Researcher: The target is a glutaredoxin, with this sequence: MPAIDIYTQPGCPYCIRAVRLLTQKGVPFNEINAPHGTPERAESTSRSGGRTTVPQIFIDNTPIGGCDDLMALERAGRLDTLLGKD

The starting binder is a nanobody: QVQLQESGGGLVQAGGSLRLSCAASGTIRSFKYEGWYRQAPGKERELVAGIFEDGETIYADSVKSRFTISRDNAKNTVYLQMNSLKPEDTAVYYCAAARDSGDPLDYWGQGTQVTVSS

This is the structural model for those sequences.
Amino acid sequence: MPAIDIYTQPGCPYCIRAVRLLTQKGVPFNEINAPHGTPERAESTSRSGGRTTVPQIFIDNTPIGGCDDLMALERAGRLDTLLGKD
Amino acid sequence: QVQLQESGGGLVQAGGSLRLSCAASGTIRSFKYEGWYRQAPGKERELVAGIFEDGETIYADSVKSRFTISRDNAKNTVYLQMNSLKPEDTAVYYCAAARDSGDPLDYWGQGTQVTVSS
Repeated sequence: MPAIDIYTQPGCPYCIRAVRLLTQKGVPFNEINAPHGTPERAESTSRSGGRTTVPQIFIDNTPIGGCDDLMALERAGRLDTLLGKD
Repeated sequence: QVQLQESGGGLVQAGGSLRLSCAASGTIRSFKYEGWYRQAPGKERELVAGIFEDGETIYADSVKSRFTISRDNAKNTVYLQMNSLKPEDTAVYYCAAARDSGDPLDYWGQGTQVTVSS
């Protein structure tokens, strides 16, 4: 199973949308609470190569991007392979 | 500049219903996301319900099946239908909107009080 991390913050609509997709896929993932000004937000920014927004998604330490990037992978039919499902 | 104005709050008995309205005005005509948030005294602001530009909706677990968010694009208005109200729904309700998929909500209303009495 791939290692999946997603950085979020409370009340973030696109975080909820991204978490919903990962949950619908039925794969385990690590949701990391990363409000502005926390060490977790700084970690998200560092790992993503400078993206300061949430959500930020990583699969096997590979930056996927945010919610729109995750949805694009799903629309292209490529997300299941990255999640180890096919 | 975009302005959001909430209306429809008030006092209601437990088990009752209210419909909140959020009217948008100003130079921007579309949002990628619009939603309702609430804050009770001594608590942090929390998501209640939201609607994305493609029509997908989200709900807090505590309000799921009781509350319904909808949008009337002709009126630039988003609604929150609140049914089966409980005293724990008592809060100031805020309308909020985002122009893009970033994390900050850029636009907020001033809030409307909802009080649910037993």

Numbering runs sequentially along each chain, not by an antibody scheme. How does the nanobody sit?

Modeller: All structures and binding outcomes here are computed, with no measurement to confirm them. The binder's Tyr33, Phe52 and Ile58 gather around target Pro13, with Phe52 also touching target Tyr14 and Arg17. In CDR2, Asp54 and Glu56 form salt bridges to target Arg17, and Glu56 another to Arg20 on the same helix. In CDR3, Ser101 hydrogen-bonds to target Asp68, and Asp103 pairs with target Arg41.

Researcher: The first round changes the binder's tyrosine 33 to tryptophan and proline 104 to aspartate. What happens?

Modeller: The calculation favors the pair, which becomes the working design. In CDR1, Trp33 keeps contact with target Pro13 but leaves Tyr14. In CDR3, where proline had no steady partner, Asp104 hydrogen-bonds to target His36, and neighboring Asp103 gains a backbone bond with target Val54. Either change could be responsible.

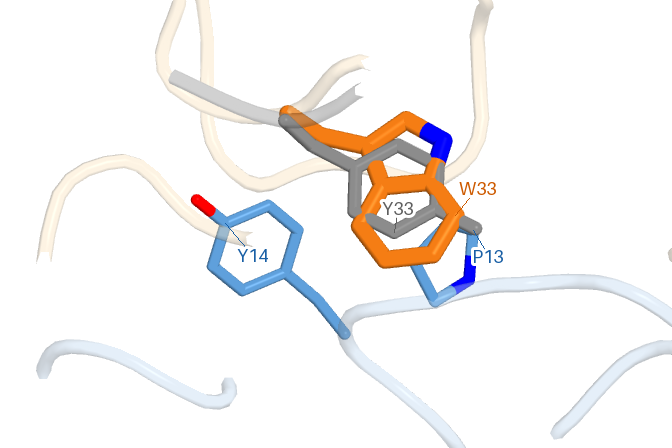
Tyrosine 33 to tryptophan, with the old side chain gray, the new one orange, and target Pro13 and Tyr14 blue. In every panel, a dashed line is a polar contact in that particular model; the text follows the consensus of the predictions, so the two can differ.

Researcher: What about aspartate 54 to arginine with serine 101 to alanine?

Modeller: Binding is predicted to weaken. The salt bridge from position 54 to target Arg17 disappears, and alanine, lacking a hydroxyl, still touches target Tyr14 but loses the hydrogen bond to Asp68.

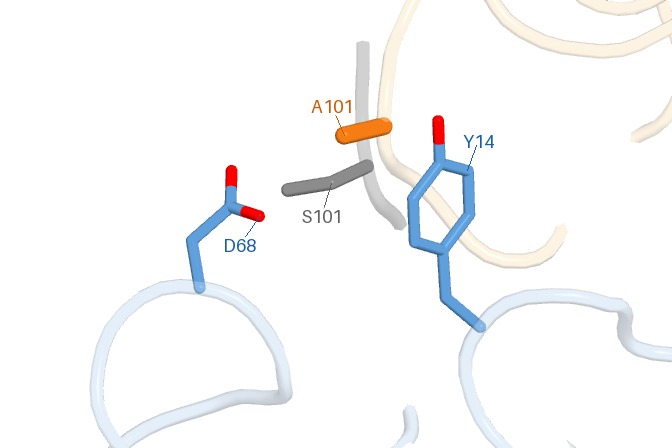
Serine 101 to alanine, beside target Tyr14 and Asp68.

Researcher: And phenylalanine 52 to tyrosine with threonine 57 to glutamine?

Modeller: Predicted binding is about the same, so the working design stays. Tyr52 keeps the ring's contacts and adds a hydrogen bond to target Pro13's backbone, while position 57 loses its backbone bond to target Arg20. These may offset each other.

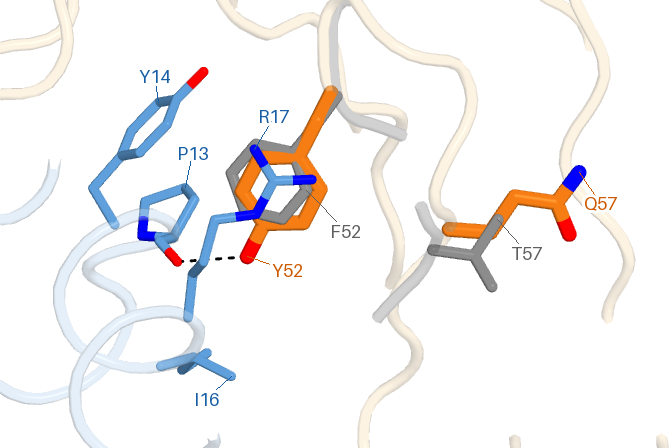
Phenylalanine 52 to tyrosine and threonine 57 to glutamine, with target Pro13, Tyr14, Ile16 and Arg17.

Researcher: In CDR3, alanine 98 to leucine and aspartate 100 to glutamate?

Modeller: The calculation has no real preference, and neither is kept. Leucine reaches target Tyr14, which alanine did not, but position 100 no longer grazes that residue, and binder Lys32 loses its hold on it.

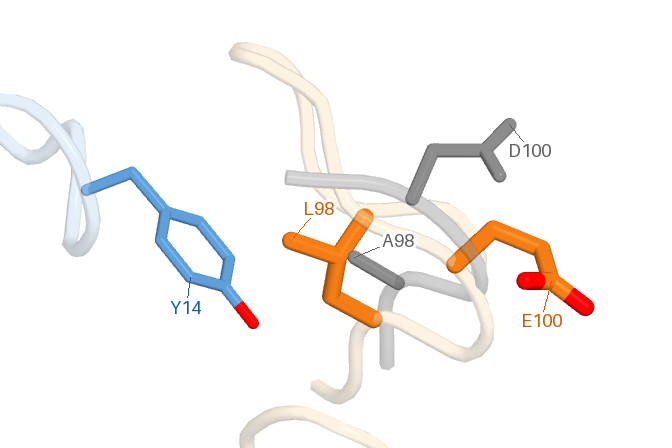
Alanine 98 to leucine and aspartate 100 to glutamate, with target Tyr14.

Researcher: Phenylalanine 52 to glutamine, with aspartate 103 to glutamate?

Modeller: This is strongly disfavored by the calculation. No reliable bound arrangement emerges, so the new contacts are unknown. Removing the ring from target Pro13 and Tyr14 could matter, as could lengthening the acid that paired with target Arg41.

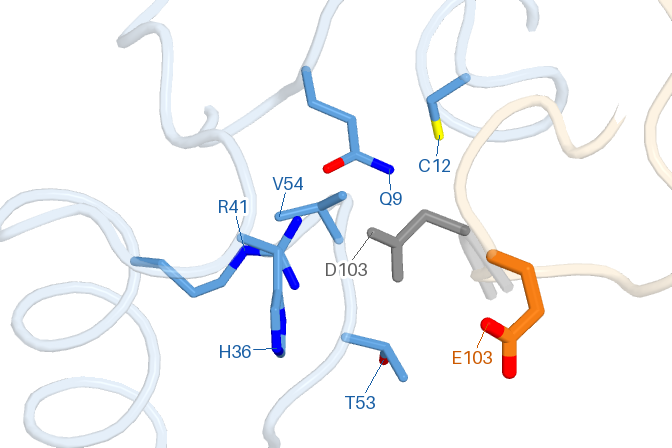
Aspartate 103 to glutamate, with target Cys12, Arg41, Thr53 and Val54.

Researcher: How do phenylalanine 52 to tryptophan and isoleucine 58 to aspartate fare?

Modeller: That design is predicted to bind more weakly. Tryptophan keeps phenylalanine's partners, but binder Lys32 loses target Tyr14. Position 58 trades nonpolar contact with target Pro13 and Ile16 for a salt bridge to Arg20, possibly a poor exchange.

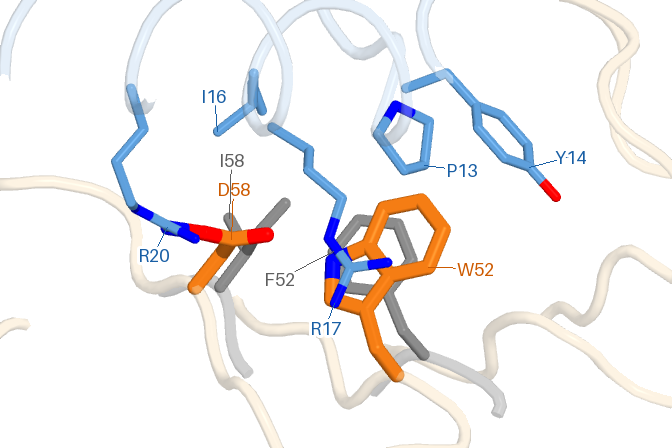
Phenylalanine 52 to tryptophan and isoleucine 58 to aspartate, with target Pro13, Tyr14, Ile16, Arg17 and Arg20.

Researcher: Aspartate 54 to tyrosine and aspartate 103 to serine?

Modeller: Computed binding holds roughly level, and the working design stands. The salt bridges from these positions to target Arg17 and Arg41 go, yet Ser103 still lies against target Thr53 and bonds to Val54's backbone. New hydrogen bonds from binder Ser103 and Asp104 to target Gln9 may compensate.

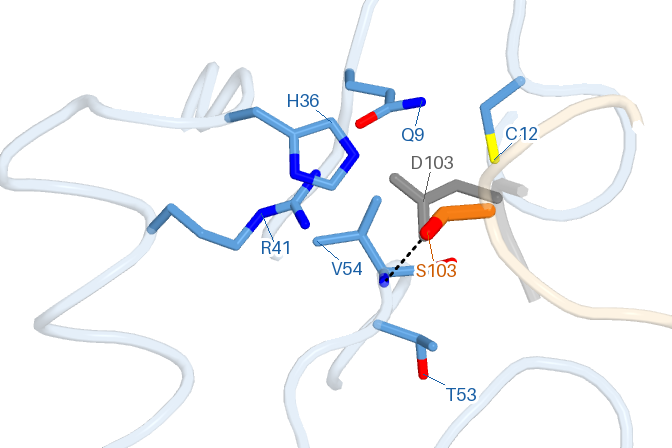
Aspartate 103 to serine, with target Gln9, Arg41, Thr53 and Val54.

Researcher: What of glutamate 56 to tyrosine and serine 101 to tyrosine?

Modeller: The calculation disfavors them. Tyr56 rests against target Arg17 without the salt bridges to Arg17 and Arg20, and Tyr101 touches target Asp68 without serine's hydrogen bond. Binder Lys32 also loses target Tyr14, so several losses may contribute.

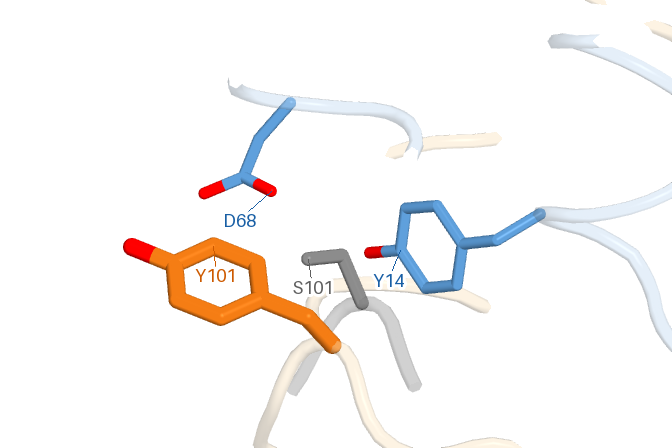
Serine 101 to tyrosine, beside target Tyr14 and Asp68.

Researcher: Aspartate 54 to proline, with aspartate 104 to serine?

Modeller: Much weaker binding is predicted. Position 54 loses target Arg17, and position 104 loses target His36. The former also happened with Tyr54 at no net cost, so I suspect proline's backbone constraint or the loss of Asp104.

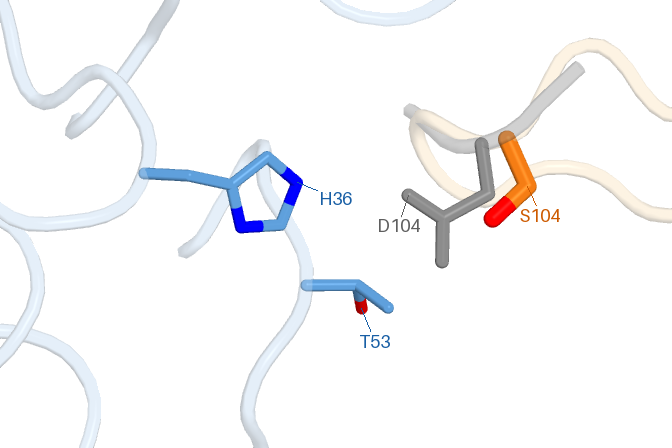
Aspartate 104 to serine, with target His36 and Thr53.

Researcher: The next round changes glutamate 56 to aspartate and arginine 99 to leucine.

Modeller: It is predicted to bind more tightly, and both changes enter the working design. The shorter acid keeps the salt bridges to target Arg17 and Arg20, while position 99 in CDR3 has no steady partner before or after. The contacts do not explain the gain.

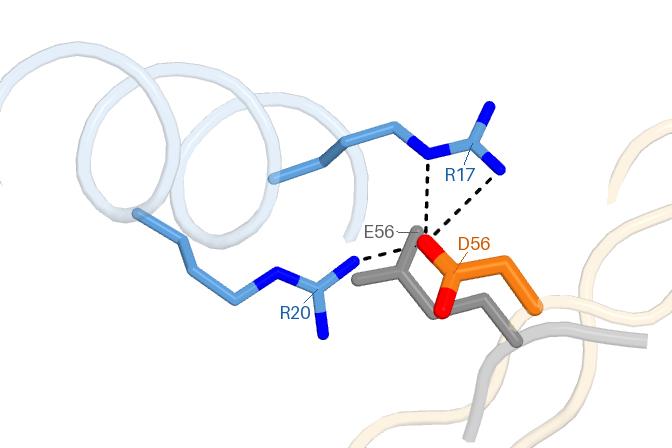
Glutamate 56 to aspartate, beside target Arg17 and Arg20.

Researcher: Phenylalanine 52 to glutamine, now with aspartate 103 to leucine?

Modeller: The calculation heavily disfavors this, and cannot place the binder with confidence. The ring at 52 is gone, and leucine's side chain cannot replace aspartate's polar bonds to target His36, Arg41 and Val54. Either loss might be decisive.

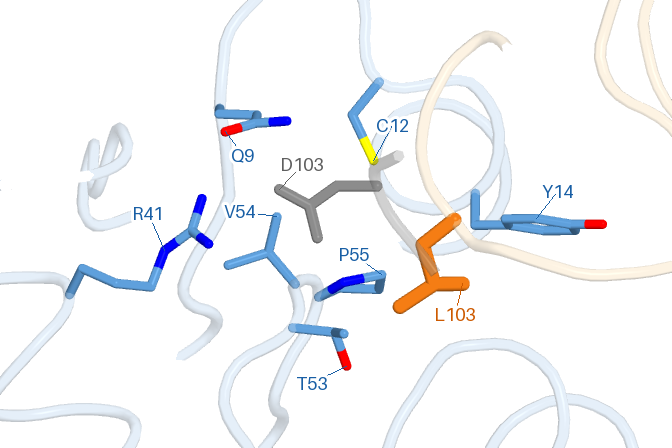
Aspartate 103 to leucine, with target Cys12, Arg41, Thr53 and Val54.

Researcher: Lysine 32 to arginine and aspartate 56 to tryptophan?

Modeller: Expected binding is essentially unchanged, so neither carries forward. Trp56 lies against target Arg17 and Arg20 in place of the salt bridges, while Arg32 keeps target Tyr14 and adds a salt bridge to Asp68. Gains and losses may balance.

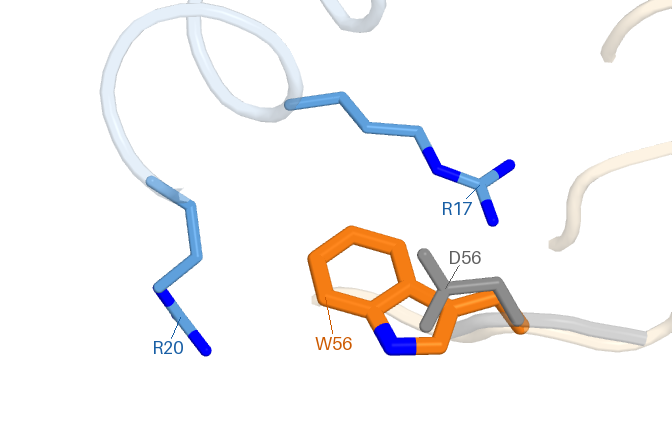
Aspartate 56 to tryptophan, beside target Arg17 and Arg20.

Researcher: What follows from aspartate 56 to threonine and serine 101 to leucine?

Modeller: The design is predicted to bind far more weakly. Thr56 offers only a hydrogen bond to target Arg17 instead of the salt bridges. Leu101 puts a nonpolar group against target Asp68 where a hydroxyl bonded, probably an unsuitable neighbor for that charge.

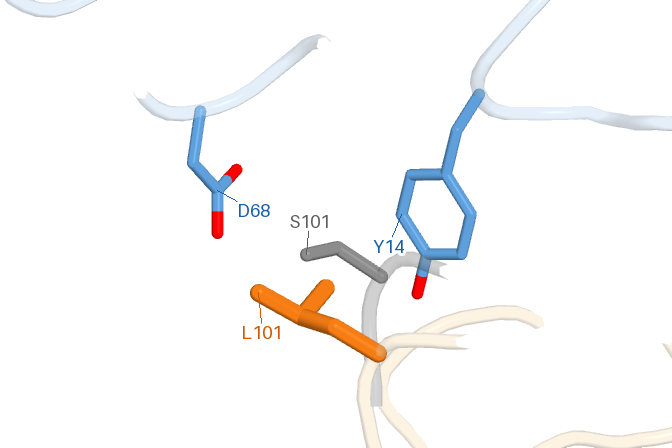
Serine 101 to leucine, beside target Tyr14 and Asp68.

Researcher: Lysine 32 to phenylalanine, with phenylalanine 52 to isoleucine?

Modeller: The pair is sharply disfavored by the calculation, with no dependable complex to inspect. Both original residues touched target Tyr14. Branched isoleucine may be a poor substitute for a flat ring, though position 32 could also be responsible.

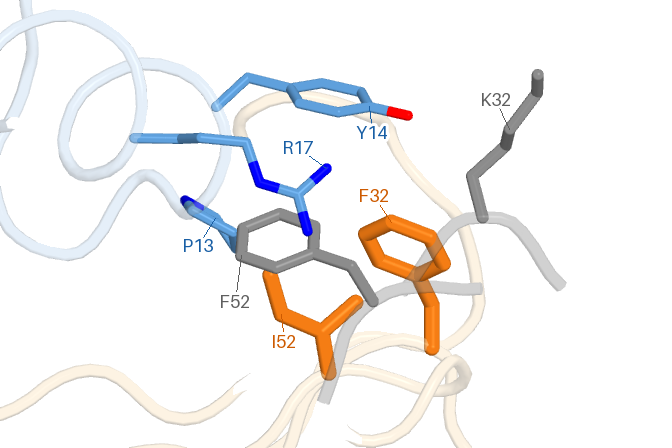
Phenylalanine 52 to isoleucine and lysine 32 to phenylalanine, with target Pro13, Tyr14 and Arg17.

Researcher: And aspartate 56 to glutamate with aspartate 104 to proline?

Modeller: Restoring these starting residues weakens predicted binding. Glu56 still pairs with target Arg17 and Arg20, but Pro104 loses the hydrogen bond to target His36, as does binder Asp103. That suggests a role for Asp104 without isolating it.

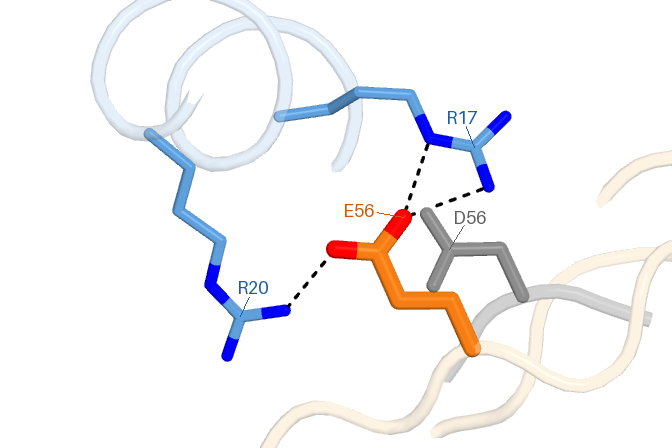
Aspartate 56 to glutamate, beside target Arg17 and Arg20.

Researcher: Phenylalanine 52 to tryptophan, with glycine 102 to asparagine?

Modeller: Weaker binding is expected. Trp52 keeps the same partners, and Asn102 settles against target Thr53, which glycine only brushed. As in the earlier Trp52 round, binder Lys32 loses target Tyr14, so the larger ring may disturb its surroundings.

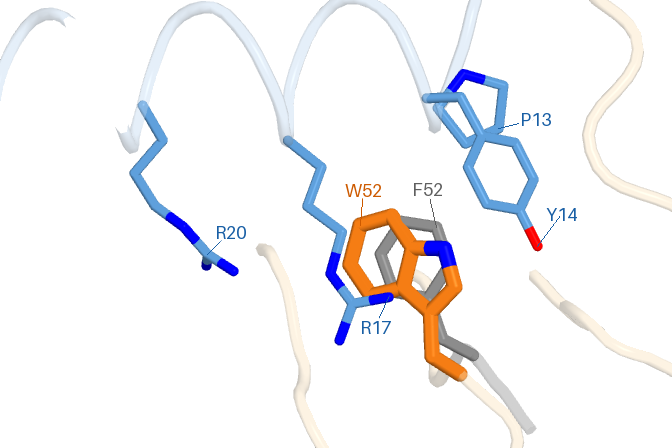
Phenylalanine 52 to tryptophan, with target Pro13, Tyr14, Arg17 and Arg20.

Researcher: Alanine 98 to leucine, with leucine 105 to proline?

Modeller: The calculation favors this, and it becomes the working design. Unlike alanine, Leu98 meets target Pro13 and Tyr14, and the binder's framework Leu47 now reaches target Gly11, Pro13 and Ile16. This added packing may outweigh the hydrogen bonds that binder Asp103 gives up. Position 105 has no steady contact either way, but since Leu98 brought no gain alongside Glu100, proline may help by shaping the loop.

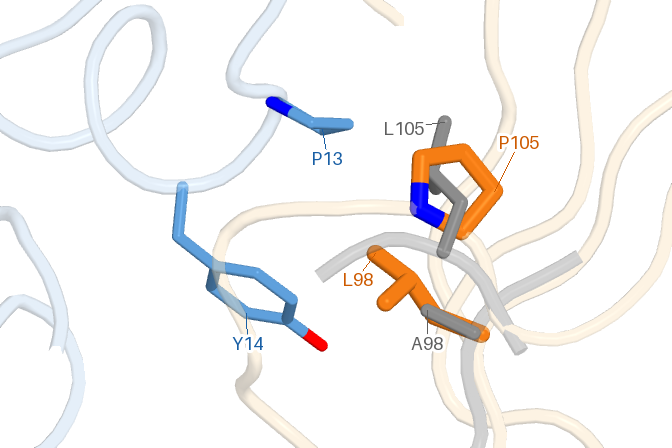
Alanine 98 to leucine and leucine 105 to proline, with target Pro13 and Tyr14.

Researcher: Which design comes out best overall?

Modeller: That one, which is predicted to bind far more tightly than the start. It carries Trp33, Asp56, Leu98, Leu99, Asp104 and Pro105: QVQLQESGGGLVQAGGSLRLSCAASGTIRSFKWEGWYRQAPGKERELVAGIFEDGDTIYADSVKSRFTISRDNAKNTVYLQMNSLKPEDTAVYYCAALLDSGDDPDYWGQGTQVTVSS

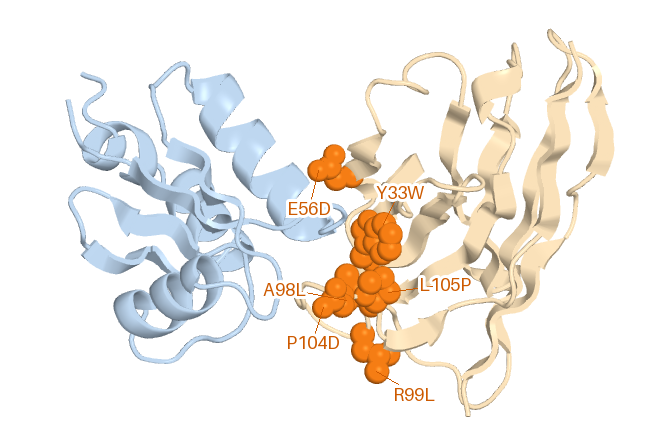
The final complex, with the target pale blue, the binder pale orange and side chains that differ from the start as orange spheres.

Researcher: So what does this target want from a binder?

Modeller: Changes came in pairs, so preferences at single positions are inferences. The predictions favor nonpolar cover over target Pro13, Tyr14 and Ile16, supplied by binder Trp33, Leu47, Phe52, Ile58 and Leu98. Position 52 appears to suit phenylalanine or tyrosine.

Around that patch, they favor compact polar side chains: Asp56 facing target Arg17 and Arg20, Ser101 facing target Asp68, and Asp104 facing target His36. Aspartate, or possibly serine, suits position 103 beside target Val54's backbone. Individual salt bridges seem replaceable when other contacts appear.

The predictions disfavor designs with glutamine, isoleucine or tryptophan at 52, arginine or proline at 54, or aspartate at 58, and those that lengthen or enlarge residues 102 or 103, or give up Ser101 or Asp104.